The target is the HTH-type transcriptional repressor of iron proteins A, from Burkholderiales.

Target sequence: MPLGVALPQDKRLRTLCEAVLDDPTRHDTLADWSRDVGASERTVARLFRQDLGTSFVQWRQQVLLARALSLAARGTPMGQIASELGYASPSAFSAMVRRSVGAPPSRFFASA

Starting minibinder sequence: SRKLKIRIVWDKKKGKSDIYVDGKHAATLPGIAVFIVPKGELIYPDPDSDDDIRIKEVEVEEAQ

Modelled complex:
């Protein structure tokens, strides 16, 4: 599955996105991420819509899914993937995968 | 035997990226497209280049 995740041209928003790509679990909320780059949450949310055509929540879920598939391709067990990506349980991770791709992780990762 | 050639073309003036897989156009995205390879490395064109068009290519093993 091709997993294109986009970075914006705006340097401050790009710095935020690169930080999320590096460690998507550092913060739980856009407010905290926005504070790290000296921007208001409202401004960052608008720029996500304008520059990337998506919300921060959806964009971050794509990052997490791409990281998960990378780990799965290396043979990482699903429980460990969930833990490394900051999910409280394999069930919480499975819910994210179902919501993102419409299929359970076992079908998706087993096919890969 | 199953290698995929990924090519990302960043067009700064258009604000868009085109992604090609084995020479065939696969997607157009707003912004700078980032591909995450199975090893976890991020592959994308240099966003700070002065050039209007930037290209990044990588070969990856297709998963079995």
């Amino acid at each position: 599955m091709p997993l294109g995740v986009a970075l914006p041209q705006d340097k401050r928003l790009r710095t935020l996105c690169e930080a999320v790509l590096d460690d998507p679990t550092r913060h739980d909320t856009l407010a905290d991420w926005s504070r790290d780059v000296g921007a208001s949450e409202r401004t960052v949310a608008r720029l996500f819509r304008q520059d990337l055509g998506t919300s921060f929540v959806q964009w971050r879920q794509q990052v997490l899914l791409a990281r998960a598939l990378s780990l799965a391709a290396r043979g990482t067990p699903m429980g460990q993937i969930a833990s490394e990506l900051g999910y409280a349980s394999p069930s919480a991770f499975s819910a994210m995968v179902r919501r993102s791709v419409g299929a359970p992780p076992s079908r998706f990762f087993a096919s890969a | 035997s199953r290698k995929l050639k990924i090519r990302i073309v960043w067009d700064k003036k258009k604000g868009k990226s085109d992604i090609y897989v084995d020479g065939k156009h696969a997607a157009t995205l707003p912004g700078i497209a980032v591909f995450i390879v199975p090893k976890g490395e991020l592959i994308y064109p240099d966003p700070d280049s002065d050039d209007d068009i930037r290209i990044k290519e990588v070969e990856v093993e297709e998963a079995q």

All structures and outcomes here are computed rather than measured, and real binding may differ.

Is my colleague right to expect the binder's V34Y mutant to bind more poorly than the starting design? Yes, it is predicted to bind far more poorly. Binder V34 sits in a strand, pairs its backbone with target V5 and rests against target L7. With tyrosine, no reliable complex is predicted. The large ring probably crowds the site and keeps the backbones from pairing. The starting sequence remains the working design, the best so far and the basis for each new mutant.

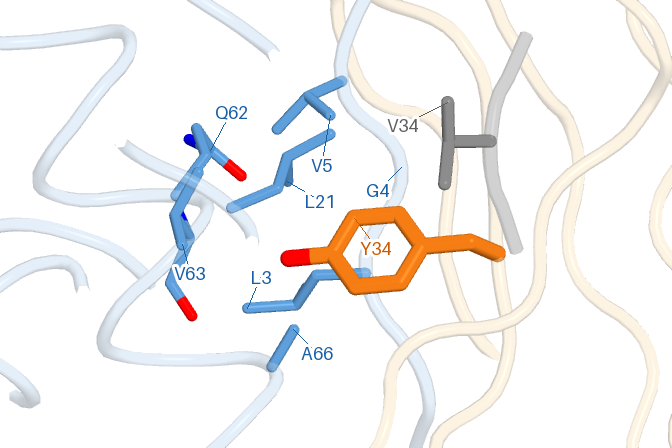
V34Y is shown near target V5, L21 and A66, with the old side chain gray, the new one orange and target residues blue. Here and below, any dashes link polar atoms that lie close in one sampled model; the text goes by what most predictions agree on, which may be fewer bonds.

Would the I32S mutant bind better or worse than the working design? Far worse, by the prediction, so isoleucine stays. Binder I32, in the same strand, forms a backbone hydrogen bond with target L7 and also packs against it. The mutant has no dependable placement on the target. Serine has the same backbone groups, so the loss likely comes from removing a hydrophobic side chain that favors strands.

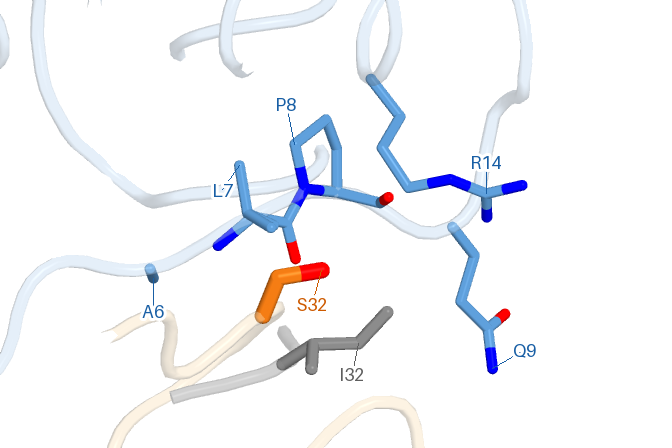
I32S is laid onto the earlier design's pose, beside target L7, P8 and R14.

Is K39Y an upgrade? No, it is a predicted downgrade and is set aside. Binder K39 lies in a loop and only grazes target S70 and R74, yet with tyrosine the binder's position becomes uncertain. Such light contacts do not explain the loss.

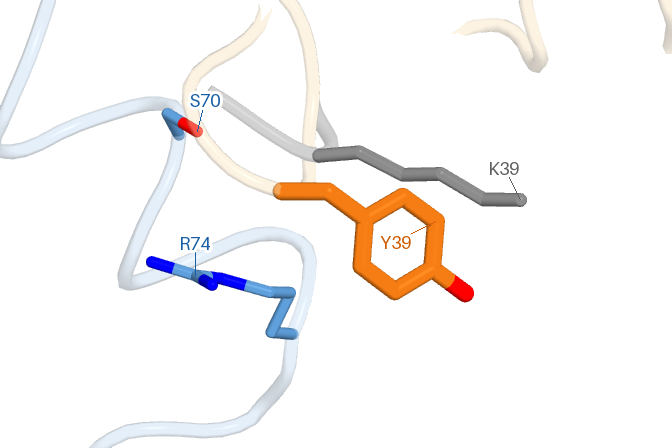
K39Y is shown with target S70 and R74.

How would you describe the impact of L42M on binding? Most likely negative, according to the prediction, so leucine is kept. Binder L42, in a strand, leans on L21 in a target helix, whereas the mutant yields no trustworthy arrangement. Methionine is also hydrophobic, but its flexible, unbranched chain may fit this spot less well.

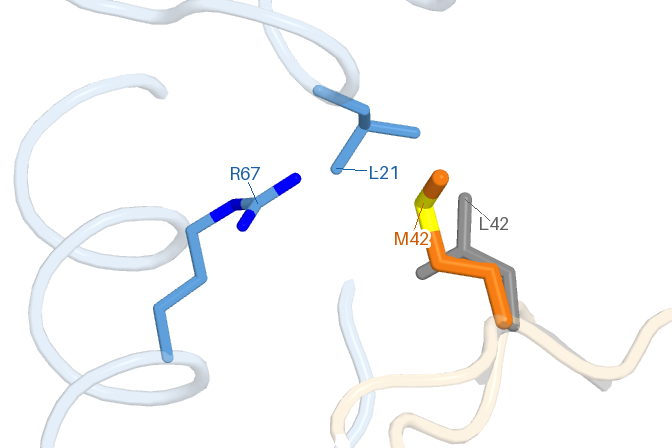
L42M is shown with target L21 and R67.

A colleague thinks Y44F should weaken binding; do you agree? Yes, the computed loss is large, and the substitution is dropped. Binder Y44 reaches from a loop to lie against target L7 and hydrogen-bond with target E18. Phenylalanine lacks only the hydroxyl, yet the complex is no longer well defined. This suggests that the bond to E18 matters and that the ring alone is not enough.

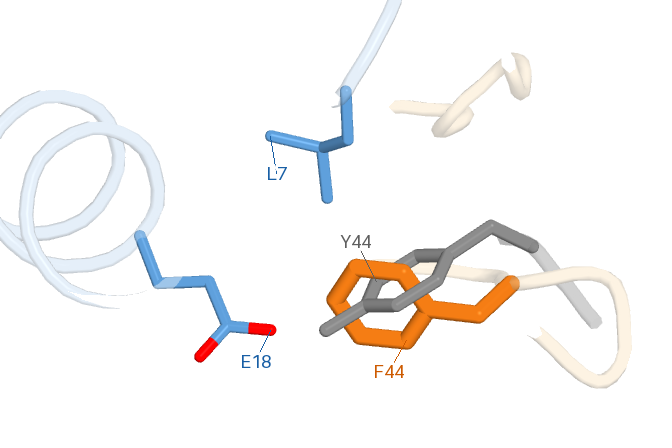
Y44F is shown with target L7 and E18.

Should I32W make binding stronger or weaker? Much weaker in the prediction, leaving the working design as it was. Isoleucine's packing and backbone pairing with target L7 give way to an unresolved interface. Since serine also fares badly, the position seems to need moderate size as well as hydrophobicity.

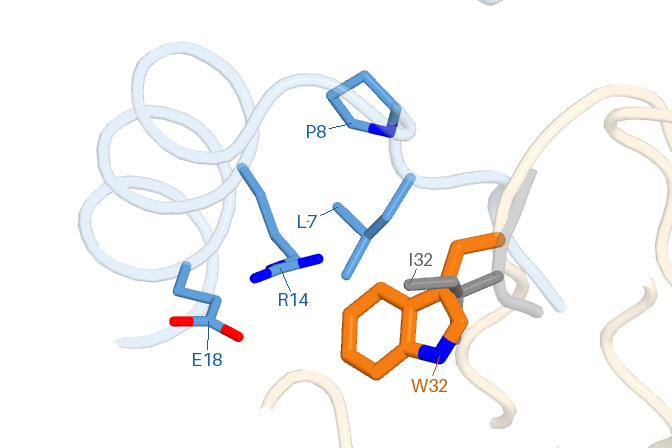
I32W is shown with target L7, P8, R14 and E18.

Does Y44R count as an upgrade? No, it is modelled as a downgrade, and tyrosine stays. Arginine replaces the side chain that touches target L7 and bonds to E18, and the mutant cannot be placed with confidence. Attraction to the acidic E18 might explain why it suffers less than Y44F, but no predicted contact confirms this.

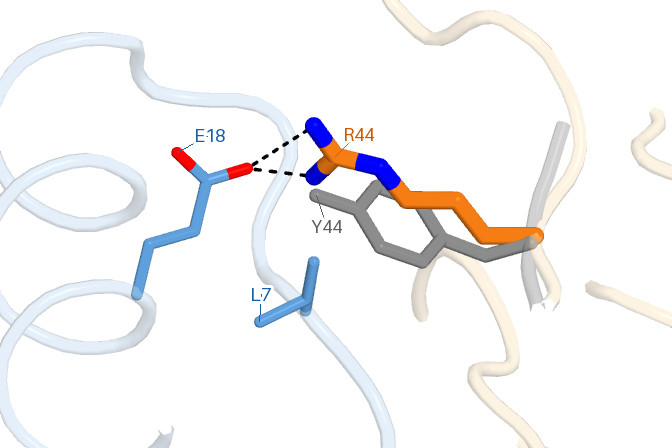
Y44R is shown with target L7 and E18.

What impact would you expect V37A to have on binding? A positive one is predicted, and the substitution enters the working design. Binder residue 37, in the pairing strand, hydrogen-bonds to target S70 through its backbone whether it is valine or alanine. Elsewhere, binder A63 gains contact with target A73, while binder K12 loses its backbone bond to target Q9. The smaller side chain may let the binder settle differently, though the local contact does not explain the gain.

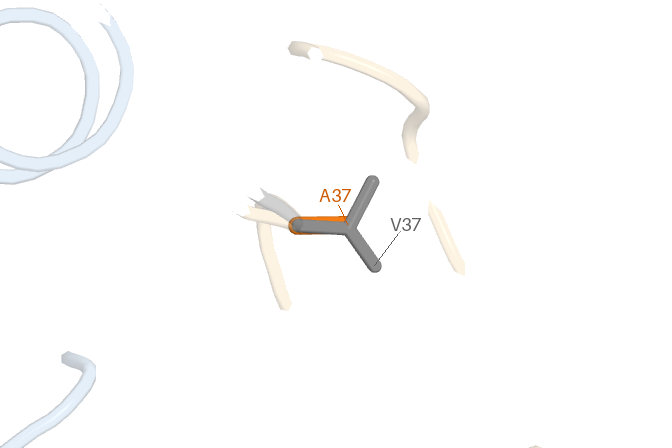
V37A is shown with no target residue close enough to draw.

Is it true, as my colleague suspects, that I36L binds more poorly than the new working design? Yes, the prediction agrees, so it is not kept. Binder I36 sits against target A66, and leucine touches both A66 and R67 on that helix. Reaching another residue need not mean a better fit. Isoleucine branches next to the backbone, which may support the strand better.

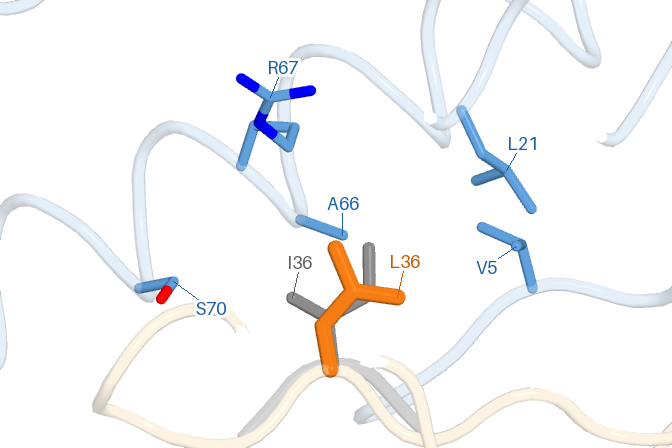
I36L is shown near target A66, R67 and S70.

Would I36W bind better or worse than the working design? It is expected to bind far worse and is discarded. The contact with target A66 gives way to a complex too uncertain to interpret. Tryptophan is probably too bulky to lie against the helix, and the leucine result suggests that shape matters too.

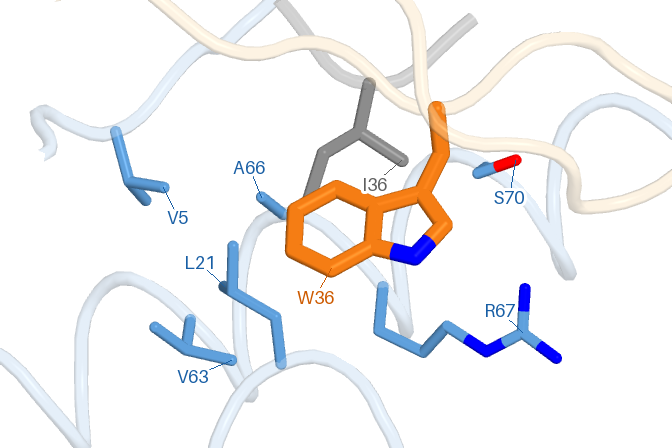
I36W is shown near target L21, V63, A66 and R67.

Is I32S an upgrade now that the binder carries V37A? No, it is again a steep predicted downgrade, and I32 stays. Isoleucine still pairs with and packs against target L7, while the serine mutant again finds no convincing position. The gain at binder position 37 apparently cannot make up for this loss.

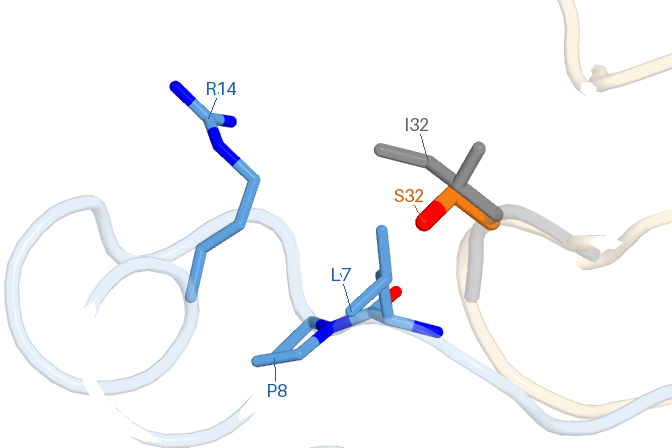
I32S is overlaid on the earlier design's pose, with target L7, P8 and R14.

How would L42D affect binding? Very negatively, the prediction suggests, so it is rejected. In the working design, binder L42 now only brushes target L21 and R67, yet aspartate leaves the interface unresolved. One might hope for a salt bridge with R67, but placing a charge beside the hydrophobic L21 may cost more, and aspartate also suits strands poorly.

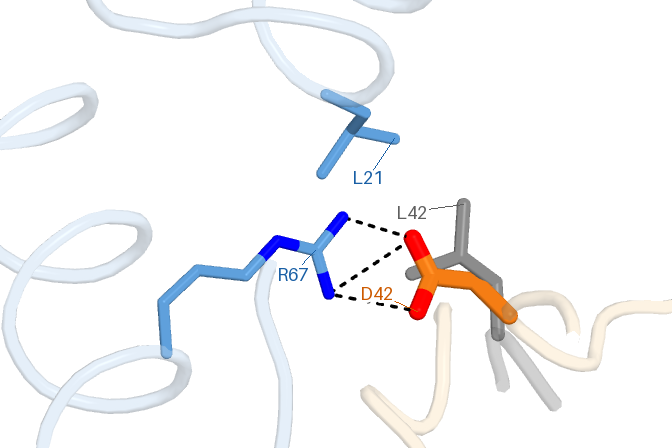
L42D is shown with target L21 and R67.

My colleague expects A27Q to bind more poorly than the working design; is that so? No, it is predicted to bind more strongly, and it is carried forward with V37A. Binder A27, in a strand, has no consistent contact with the target. Glutamine lies against target P2 and hydrogen-bonds to the backbone of L3 and G4, so its length and amide group seem well suited to this terminal loop. Binder P30 also gains contact with target A6, and binder F35 with target L3.

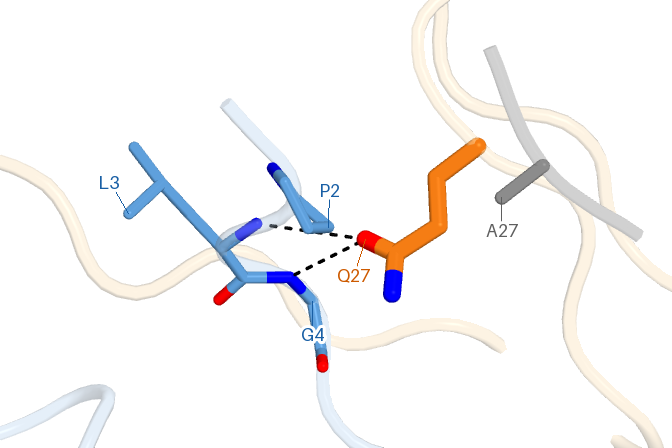
A27Q is shown with target P2, L3 and G4.

Would L42G strengthen or weaken binding? It weakens predicted binding greatly, so leucine remains. Glycine removes the side chain that lightly touches target L21 and R67, and no reliable complex emerges. Together with methionine and aspartate, this suggests that leucine both covers a hydrophobic spot and steadies its own strand.

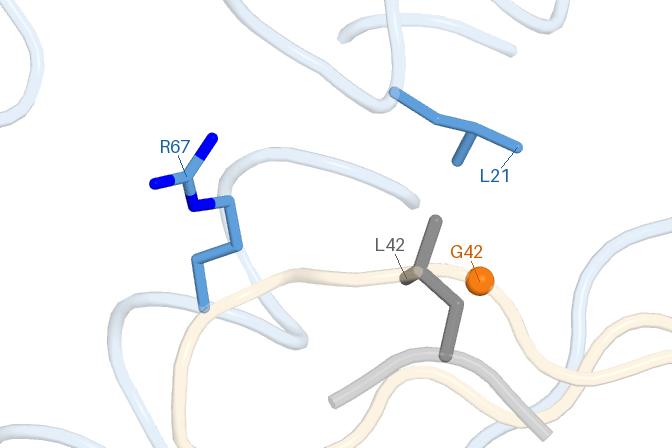
L42G is shown with target L21 and R67.

Is E62V an upgrade? Yes, a predicted upgrade, and it joins the working design. Binder E62, in the last strand, makes no lasting target contact, whereas valine meets target A73. A small hydrophobic side chain plausibly suits that alanine better than a charged one does. Binder A63 also gains a backbone bond with target A73, and binder I36 and L42 settle against target S70 and L21, respectively. In exchange, binder P30 leaves target L52, and the backbone bonds from binder P38 to target S70 and from binder K39 to target R74 disappear.

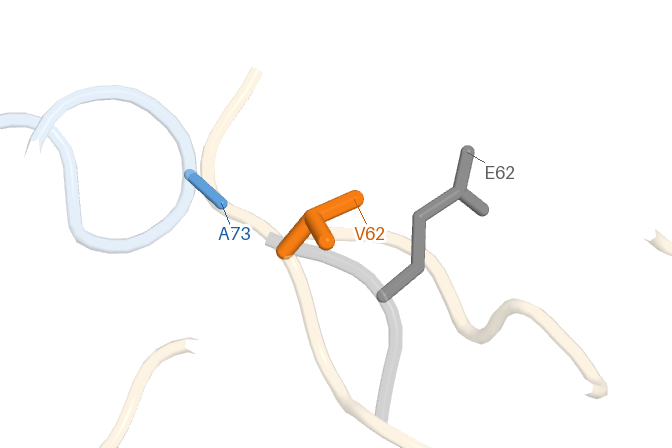
E62V is shown with target A73.

How would you describe the impact of R54E? Most likely negligible, as computed binding is about the same, so the working design keeps arginine. Neither residue at this binder strand position engages the target consistently, which probably explains why reversing the charge matters so little.

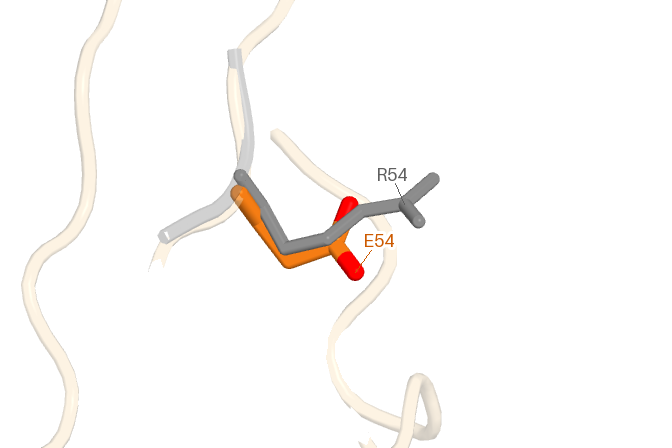
R54E is shown with no target residue near enough to draw.

The best design combines A27Q, V37A and E62V. It has a confidently modelled interface and is predicted to bind far better than the start.

Final sequence: SRKLKIRIVWDKKKGKSDIYVDGKHAQTLPGIAVFIAPKGELIYPDPDSDDDIRIKEVEVEVAQ

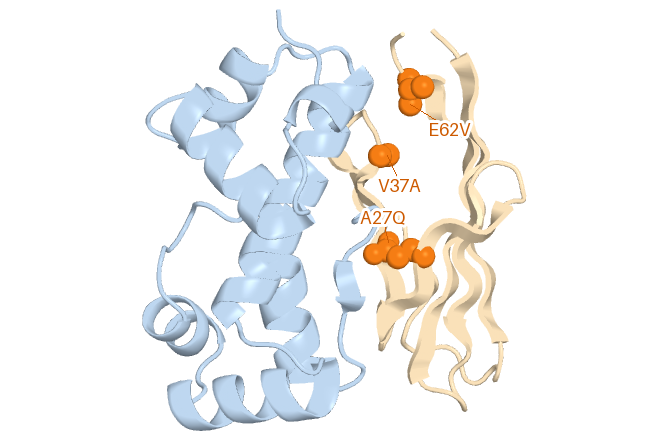
The final complex is shown with the target pale blue, the binder pale orange and the side chains that differ from the start as orange spheres.

For this target, the predictions favor a binder strand whose I32 and V34 pair with the backbone of target L7 and V5, with I36 lying against the target helix at A66, R67 and S70. Compact, branched, hydrophobic side chains fare best among those tried here. Binder position 42 favors leucine beside target L21, and position 44 favors tyrosine, with its ring on target L7 and its hydroxyl toward E18. A salt bridge from binder D48 to target R14 is also modelled, though no mutant tests it.

Around this core, the predictions favor glutamine at binder position 27 to reach the target's loop backbone, alanine at 37, where the binder's backbone makes the contact, and valine at 62 against target A73. They argue against bulky aromatics at binder positions 32, 34 and 36, serine at 32, tyrosine at 39, aspartate or glycine at 42, and arginine at 44. Even the conservative substitutions I36L, L42M and Y44F lower predicted binding, so similar chemistry is no guarantee of a fit.